The target is a Flavobacteriaceae secretion system C-terminal sorting domain-containing protein: MEGFSIYPNPVSNNVFTISSASSLEKQVKLYNTVGTLVLDKIVSNKQRINVSHLNAGIYILRVIENNKTATRKLVIK

The starting antibody Fv: VH: EVQLQQSGAELVKPGASVKLSCTASGFTFDDYYSHWVKQRPEQGLEWIGRIDAENGLTKYDPKFQGKATITADTSSNSAYLQLSSLTSEDTAVYYCSRSQYLGTMHYWGQGTLVTVSA VL: DIQMTQSPSSLSASLGGKVTITCKASQDIDDDVAWYQHKPGKGPRLLIHYASQLHPGIPSRFSGSGSGRDYSFSISNLEPEDIATYYCLQSLLTSTFGGGTKLEIK

In silico complex, binder last:
């Protein structure tokens, strides 16, 4: 996924943003360390994503855009 | 307890329009999707589309583009399906559902029968 | 748009037995598949989500597996209340139901 980034990481104020080179809609999935899905949402490029309902910890972020996928570690403080 | 209550059965003529409603009780989530699903007699389920309750953005299966319009009114905790230019192919039961996660439709209405007959 | 091919379209099985239903997607759907039970006069009931995760309150005799394009759903220890039609649903960006499987218990 060209130009993909997430910020801030670590997340310190319950919100993070994802972006890529494309303005296409993105499906954002977040998994905890045991593989349980805890977020599944359609977002726009550079949309703010609220994670205030999630405990601090390490998560696996998957983002899908037009059959392209990006995977990152997300740290929530 | 969450309940989705749908409007009553409709008997309509070809070429008309109809608007179905789905109202939640006991549902307090602010961030969710409302979906509509069609089932023709003796046939399977078809996803029509969804609306994002937070921003009002819709997504439709291509088969329902121009046929279906999904709207929501968060103040009344309701979602709506409008069907236009009705034909006999639109005779079906229509279900509403809600999900907090896109692919997890946990809450469902009882279905609304629409009959298109001359 | 994504196609979901569900097999078989119908099946008959004995009480206490096991059945397996499959869905094949036209592309990789990243485990974004759920399985629903549907009985006449009621809304569908969610059984399995994200390929293999049992929804809270659903008996463990229901299970799901698979990855990529190929997914399976199984019911073991069949009971009379399992008479229903079962559907897979993909939810990668859009949603698409499989054609359904009518289950009868003889």
């Amino acid at each position: 996924m060209e130009g993909f980034s997430i910020y801030p990481n670590p997340v310190s104020n319950n919100v993070f943003t994802i972006s890529s080179a494309s303005s296409l809609e993105k499906q954002v999935k977040l998994y905890n360390t045991v593989g349980t899905l805890v977020l599944d949402k359609i977002v726009s490029n550079k949309q703010r994503i609220n994670v205030s309902h999630l405990n601090a910890g390490i998560y696996i972020l998957r983002v899908i855009e037009n059959n392209k996928t990006a995977t990152r570690k997300l740290v929530i403080k | 307890e969450v309940q989705l209550q749908q409007s009553g059965a409709e008997l309509v003529k070809p070429g008309a329009s109809v608007k179905l409603s789905c109202t939640a009780s006991g549902f307090t989530f602010d961030d969710y999707y409302s979906h509509w699903v069609k089932q023709r007699p003796e046939q399977g389920l078809e996803w029509i589309g969804r609306i994002d309750a937070e921003n009002g953005l819709t997504k439709y299966d291509p088969k329902f583009q121009g046929k279906a319009t999904i709207t929501a009114d968060t103040s009344s905790n309701s979602a709506y399906l409008q069907l236009s230019s009705l034909t006999s192919e639109d005779t079906a039961v229509y279900y509403c559902s809600r999900s907090q996660y896109l692919g997890t439709m946990h809450y469902w209405g009882q279905g609304t029968l629409v009959t298109v007959s001359a | 748009d994504i196609q979901m091919t569900q097999s078989p379209s119908s099946l008959s099985a004995s009480l206490g037995g096991k059945v397996t239903i499959t869905c094949k997607a036209s592309q990789d759907i990243d485990d974004d598949v759920a399985w629903y039970q549907h009985k006449p006069g009621k809304g569908p009931r969610l059984l399995i989500h994200y390929a293999s995760q049992l929804h809270p309150g659903i008996p463990s005799r229901f299970s799901g597996s698979g990855s990529g394009r190929d997914y399976s759903f199984s019911i073991s220890n069949l009971e009379p209340e399992d008479i229903a039609t079962y559907y897979c649903l993909q939810s990668l960006l859009t949603s698409t139901f499989g054609g359904g499987t009518k289950l009868e218990i003889k």

All structures and outcomes here come from computed predictions, not from measurements of affinity.

## Variant 1: H:Tyr101, H:Leu102 and L:Asp30

Combining H:Tyr101 to Asn, H:Leu102 to Arg and L:Asp30 to Glu is strongly disfavored relative to the parent, the best design so far. (H: and L: mark the binder's heavy and light chains, target residues are unprefixed, and each chain is numbered sequentially.)

In the parent, H:Tyr101 lies along Leu37 through Asp40, H:Leu102 rests against Gln27 and Ile42, and L:Asp30 forms salt bridges with Lys29 and Arg62. The variant cannot be placed reliably on the target, and no single mutation can be blamed.

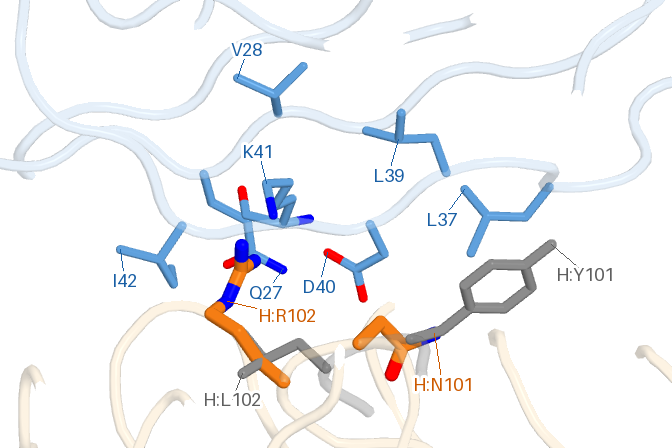
H:Tyr101 to Asn and H:Leu102 to Arg are overlaid on the parent's pose near Gln27 and Leu37 through Ile42, with old side chains gray, new ones orange and target residues blue. In every panel, a dashed line is a polar contact in that particular model; the discussion ignores those that don't recur across predictions.

## Variant 2: H:Leu102

The calculation strongly favors H:Leu102 to Tyr, and this variant becomes the parent. Tyrosine keeps the main-chain hydrogen bond to Asp40 and the contact with Ile42, while leaning on Asp40 instead of Gln27. H:Tyr33 and H:Arg50 also settle against Ile42, and H:Arg50 gains a salt bridge to Glu25. Better enclosure of the hydrophobic Ile42 may explain the gain.

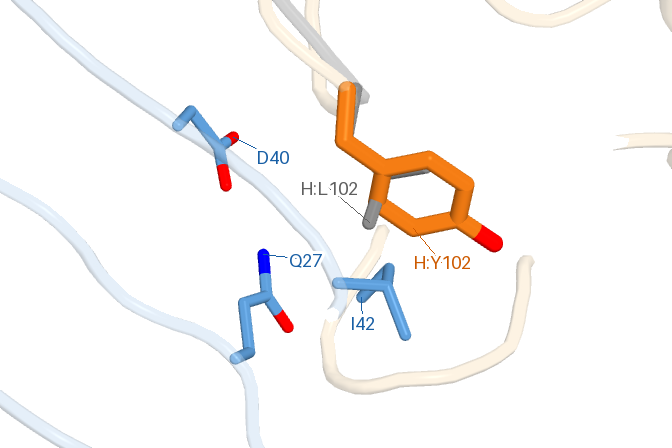
H:Leu102 to Tyr is shown with Gln27, Asp40 and Ile42.

## Variant 3: L:Ser91

L:Ser91 to Leu is heavily disfavored. Its backbone hydrogen bond to Gln27 survives, but H:Tyr101 trades contacts with Leu37 and the Val38 backbone for His53 and the Asp40 backbone. The bulkier leucine may act indirectly, shifting this parent's CDR-H3 loop.

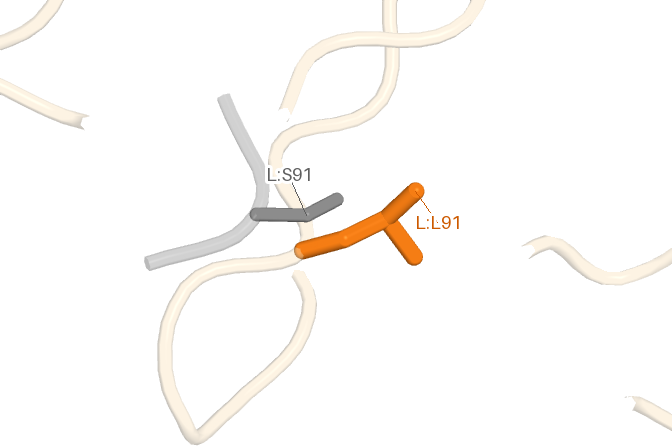
L:Ser91 to Leu appears with no target residue near enough to draw.

## Variant 4: L:Leu93

With L:Leu93 to Ile, the prediction hardly moves, so the parent stays. Isoleucine loses contact with Asn66 but still covers Lys26 and Gln27 and keeps the backbone hydrogen bond to Gln27. Either aliphatic shape seems adequate.

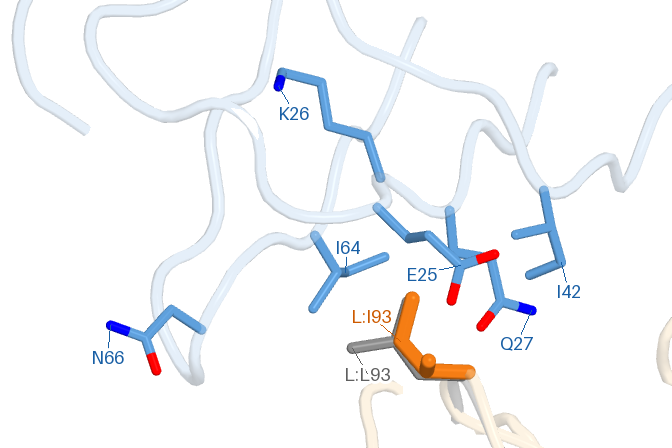
L:Leu93 to Ile is shown near Lys26, Gln27 and Asn66.

## Variant 5: H:Gly103, L:Tyr50 and L:Ser91

Together, H:Gly103 to Tyr, L:Tyr50 to Asn and L:Ser91 to Leu are favored by the calculation, and all three are carried forward. Glycine offers Asp40 only a backbone hydrogen bond, whereas H:Tyr103 also lays a ring against Asp40 and Ile42. The smaller L:Asn50 gives up Asp40 but stays against Leu37, and L:Leu91 retains the backbone bond to Gln27.

H:Tyr101 again moves toward His53 and the Asp40 backbone. Since L:Leu91 alone is strongly disfavored, its effect appears to depend on the accompanying mutations.

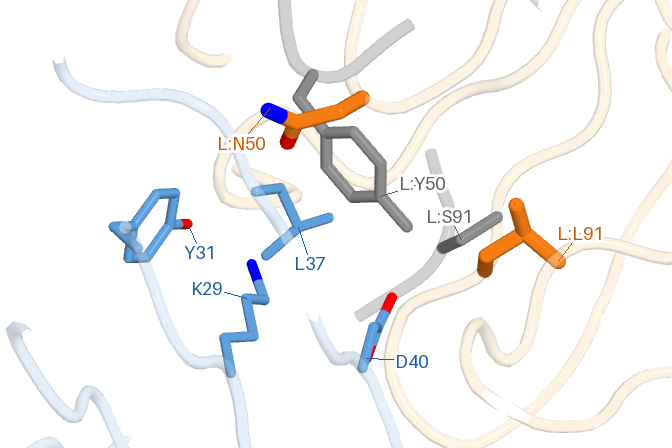
L:Tyr50 to Asn and L:Ser91 to Leu appear with Lys29, Tyr31, Leu37 and Asp40.

## Variant 6: H:Asp52

H:Asp52 to Asn is neither favored nor disfavored, and is not kept. Aspartate hydrogen-bonds to Gln47, while asparagine only grazes Gln47 and Ile42. H:Glu54 picks up a bond to Gln47, which may compensate.

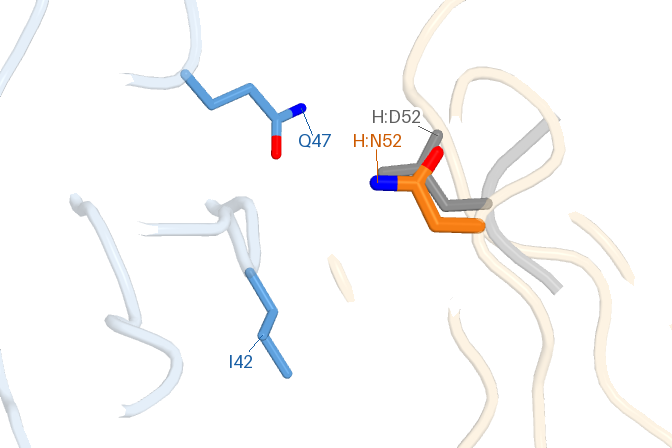
H:Asp52 to Asn is shown beside Ile42 and Gln47.

## Variant 7: H:Tyr33

Changing H:Tyr33 to Val makes little difference, and the parent stands. Tyrosine lies against Ile42 and hydrogen-bonds to its backbone, whereas the short valine makes no lasting target contact. The contacts do not explain why this loss is tolerated.

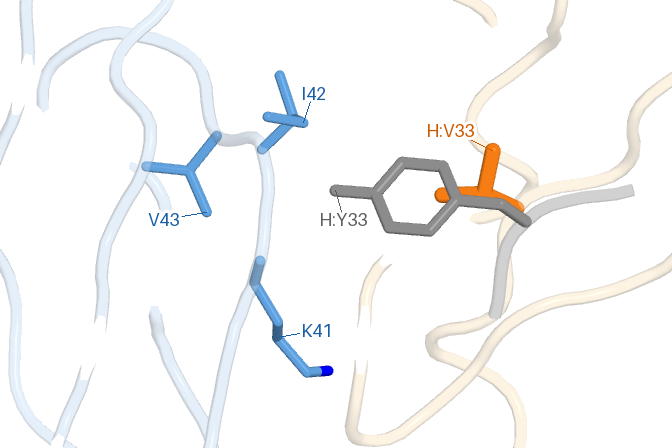
H:Tyr33 to Val appears with Lys41, Ile42 and Val43.

## Variant 8: H:Tyr102

H:Tyr102 to Val comes out about level with the parent and is not adopted. In this parent, the tyrosine sits against Leu37 and Val38 and hydrogen-bonds to the Leu37 backbone. Valine instead fits against Val38, Leu39 and Asp40, while salt bridges form from H:Glu54 to Lys41 and from H:Lys59 to Glu25. A small nonpolar side chain apparently suffices in this setting, perhaps helped by those charge pairs.

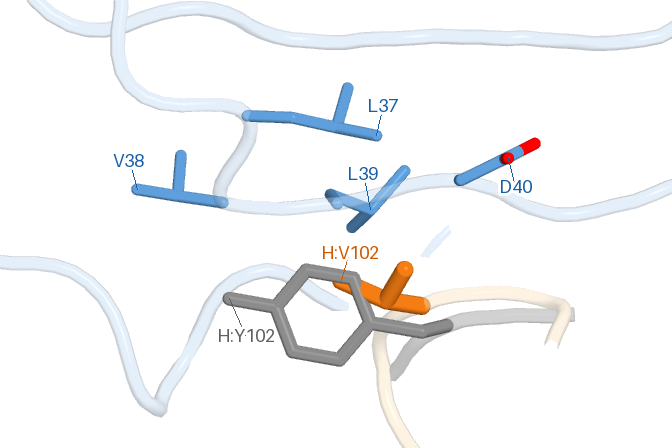
H:Tyr102 to Val is shown along Leu37 through Asp40.

## Variant 9: L:Leu93

The calculation sharply disfavors L:Leu93 to Pro. Leucine spans Glu25, Lys26 and Gln27 and bonds to Gln27 through its backbone, but proline holds none of these contacts. Proline lacks an amide hydrogen and restricts the backbone, which may be why it is costly where isoleucine is tolerated.

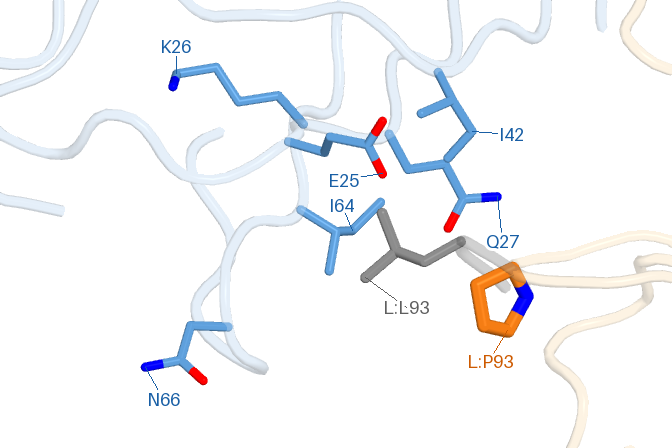
L:Leu93 to Pro appears near Glu25, Lys26 and Gln27.

## Variant 10: H:Tyr102

H:Tyr102 to Asp is disfavored by a wide margin. No dependable model of the complex emerges, so new contacts cannot be read. Plausibly, a carboxylate is a poor substitute for a ring beside hydrophobic Leu37 and Val38, and nearby Asp40 may repel it.

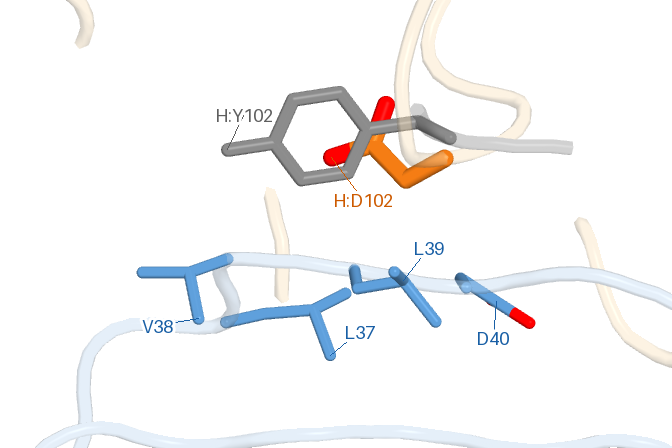
H:Tyr102 to Asp is shown with Leu37, Val38, Leu39 and Asp40.

## Variant 11: H:Tyr103

Reverting H:Tyr103 to Gly is disfavored, so tyrosine stays. The main-chain bond to Asp40 persists, but the ring's contacts with Asp40 and Ile42 vanish, and H:Tyr102 loses its bond to Leu37. This isolates one mutation from variant 5 and indicates that the side chain itself contributes, probably by filling space and steadying the loop.

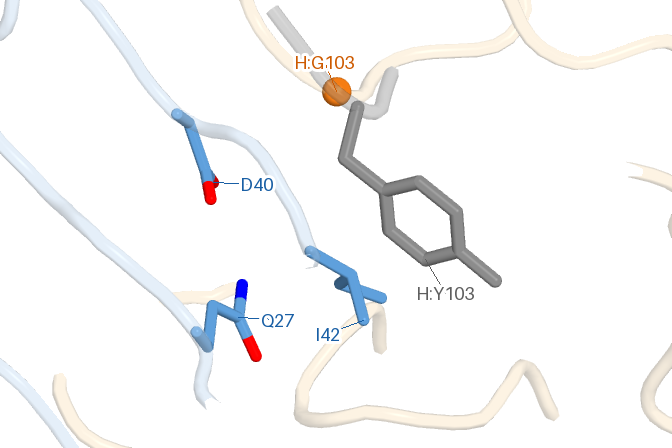
H:Tyr103 to Gly appears with Gln27, Asp40 and Ile42.

## Variant 12: H:Tyr102

For H:Tyr102 to Lys, the calculation is strongly unfavorable. Lysine gives up the tyrosine's hold on Leu37 and merely brushes Val38 and Asp40, forming no salt bridge. With both charges disfavored and valine tolerated, this position seems to need nonpolar surface.

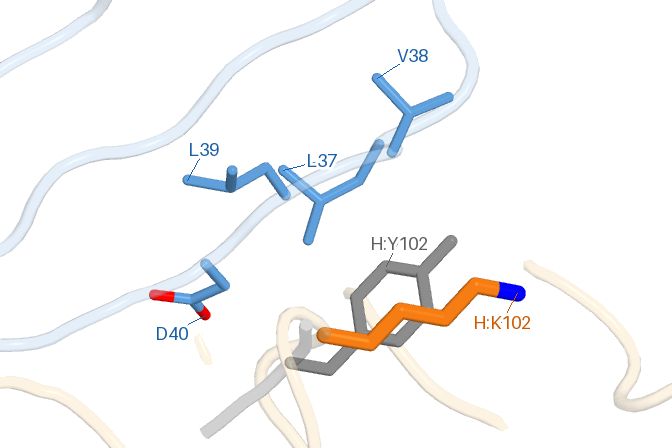
H:Tyr102 to Lys is shown beside Leu37 through Asp40.

## Variant 13: H:Tyr33, H:Tyr102 and L:Asn50

The set of H:Tyr33 to Met, H:Tyr102 to Arg and L:Asn50 to Ser is heavily disfavored. Methionine still meets Ile42 but loses the hydrogen bond. Arginine only skims Leu37 and Asp40, and serine scarcely reaches Leu37. A charge at H:102 is a likely contributor, given the lysine result, though the three effects cannot be separated.

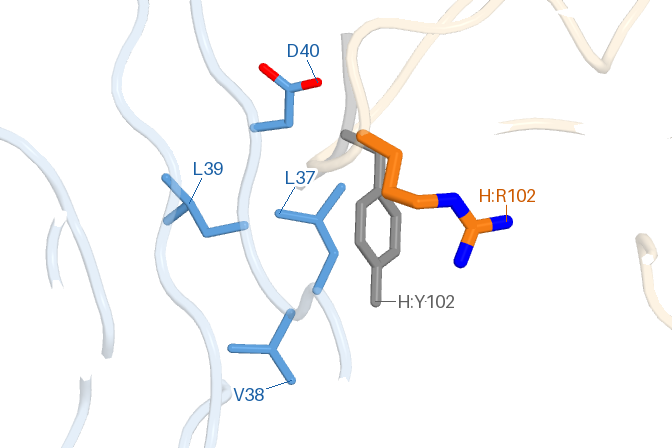
H:Tyr102 to Arg appears with Leu37, Val38, Leu39 and Asp40.

## Variant 14: H:Gln100, H:Tyr102 and L:Asn50

The calculation strongly disfavors the combination of H:Gln100 to Asp, H:Tyr102 to Thr and L:Asn50 to Tyr. In the parent, H:Gln100 has only slight contact with Lys41, while the other two residues rest against Leu37. The variant's placement is too uncertain to interpret. Added polarity at H:102 could matter, but no mutation is isolated.

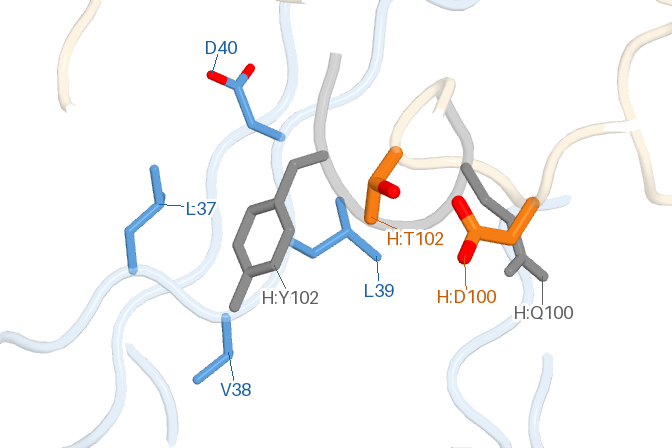
H:Tyr102 to Thr and H:Gln100 to Asp are shown near Leu37 through Asp40.

## Variant 15: H:Asp31

H:Asp31 to Glu leaves the prediction essentially unchanged, and the parent is retained. Both carboxylates form a salt bridge with Lys41, suggesting that this pairing accommodates either side-chain length.

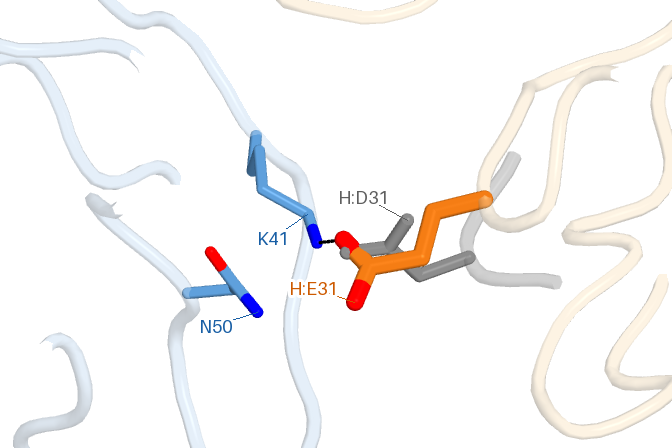
H:Asp31 to Glu appears with the target's Lys41 and Asn50.

## What the predictions favor

The best design overall is variant 5, strongly favored over the start and modelled with a confident interface. It carries H:Leu102 to Tyr, H:Gly103 to Tyr, L:Tyr50 to Asn and L:Ser91 to Leu.

Its sequence: VH: EVQLQQSGAELVKPGASVKLSCTASGFTFDDYYSHWVKQRPEQGLEWIGRIDAENGLTKYDPKFQGKATITADTSSNSAYLQLSSLTSEDTAVYYCSRSQYYYTMHYWGQGTLVTVSA VL: DIQMTQSPSSLSASLGGKVTITCKASQDIDDDVAWYQHKPGKGPRLLIHNASQLHPGIPSRFSGSGSGRDYSFSISNLEPEDIATYYCLQLLLTSTFGGGTKLEIK

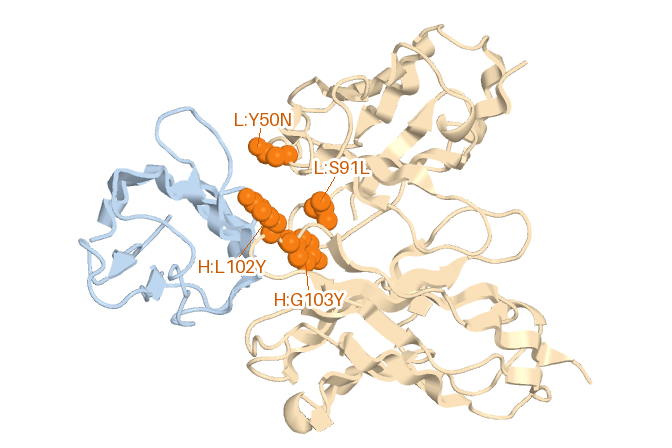
The final complex shows the target in pale blue, the binder in pale orange and side chains changed from the start as orange spheres.

The predictions favor a CDR-H3 that bonds to the Asp40 backbone through H:101 and H:103 and covers the surrounding hydrophobic residues. At H:103, tyrosine against Asp40 and Ile42 is preferred to glycine. At H:102, near Leu37 and Val38, tyrosine is preferred to the starting leucine, and valine does about as well as tyrosine in the final background. L:93 suits leucine or isoleucine, with its backbone bonded to Gln27.

Acidic residues complete the modelled interface, H:Asp31 meeting Lys41 and L:Asp30 meeting Lys29 and Arg62, although no variant tests removing those charges. H:33 and H:52 each tolerate the single substitution tried. The calculation argues against either charge at H:102, proline at L:93, and leucine at L:91 without its accompanying mutations.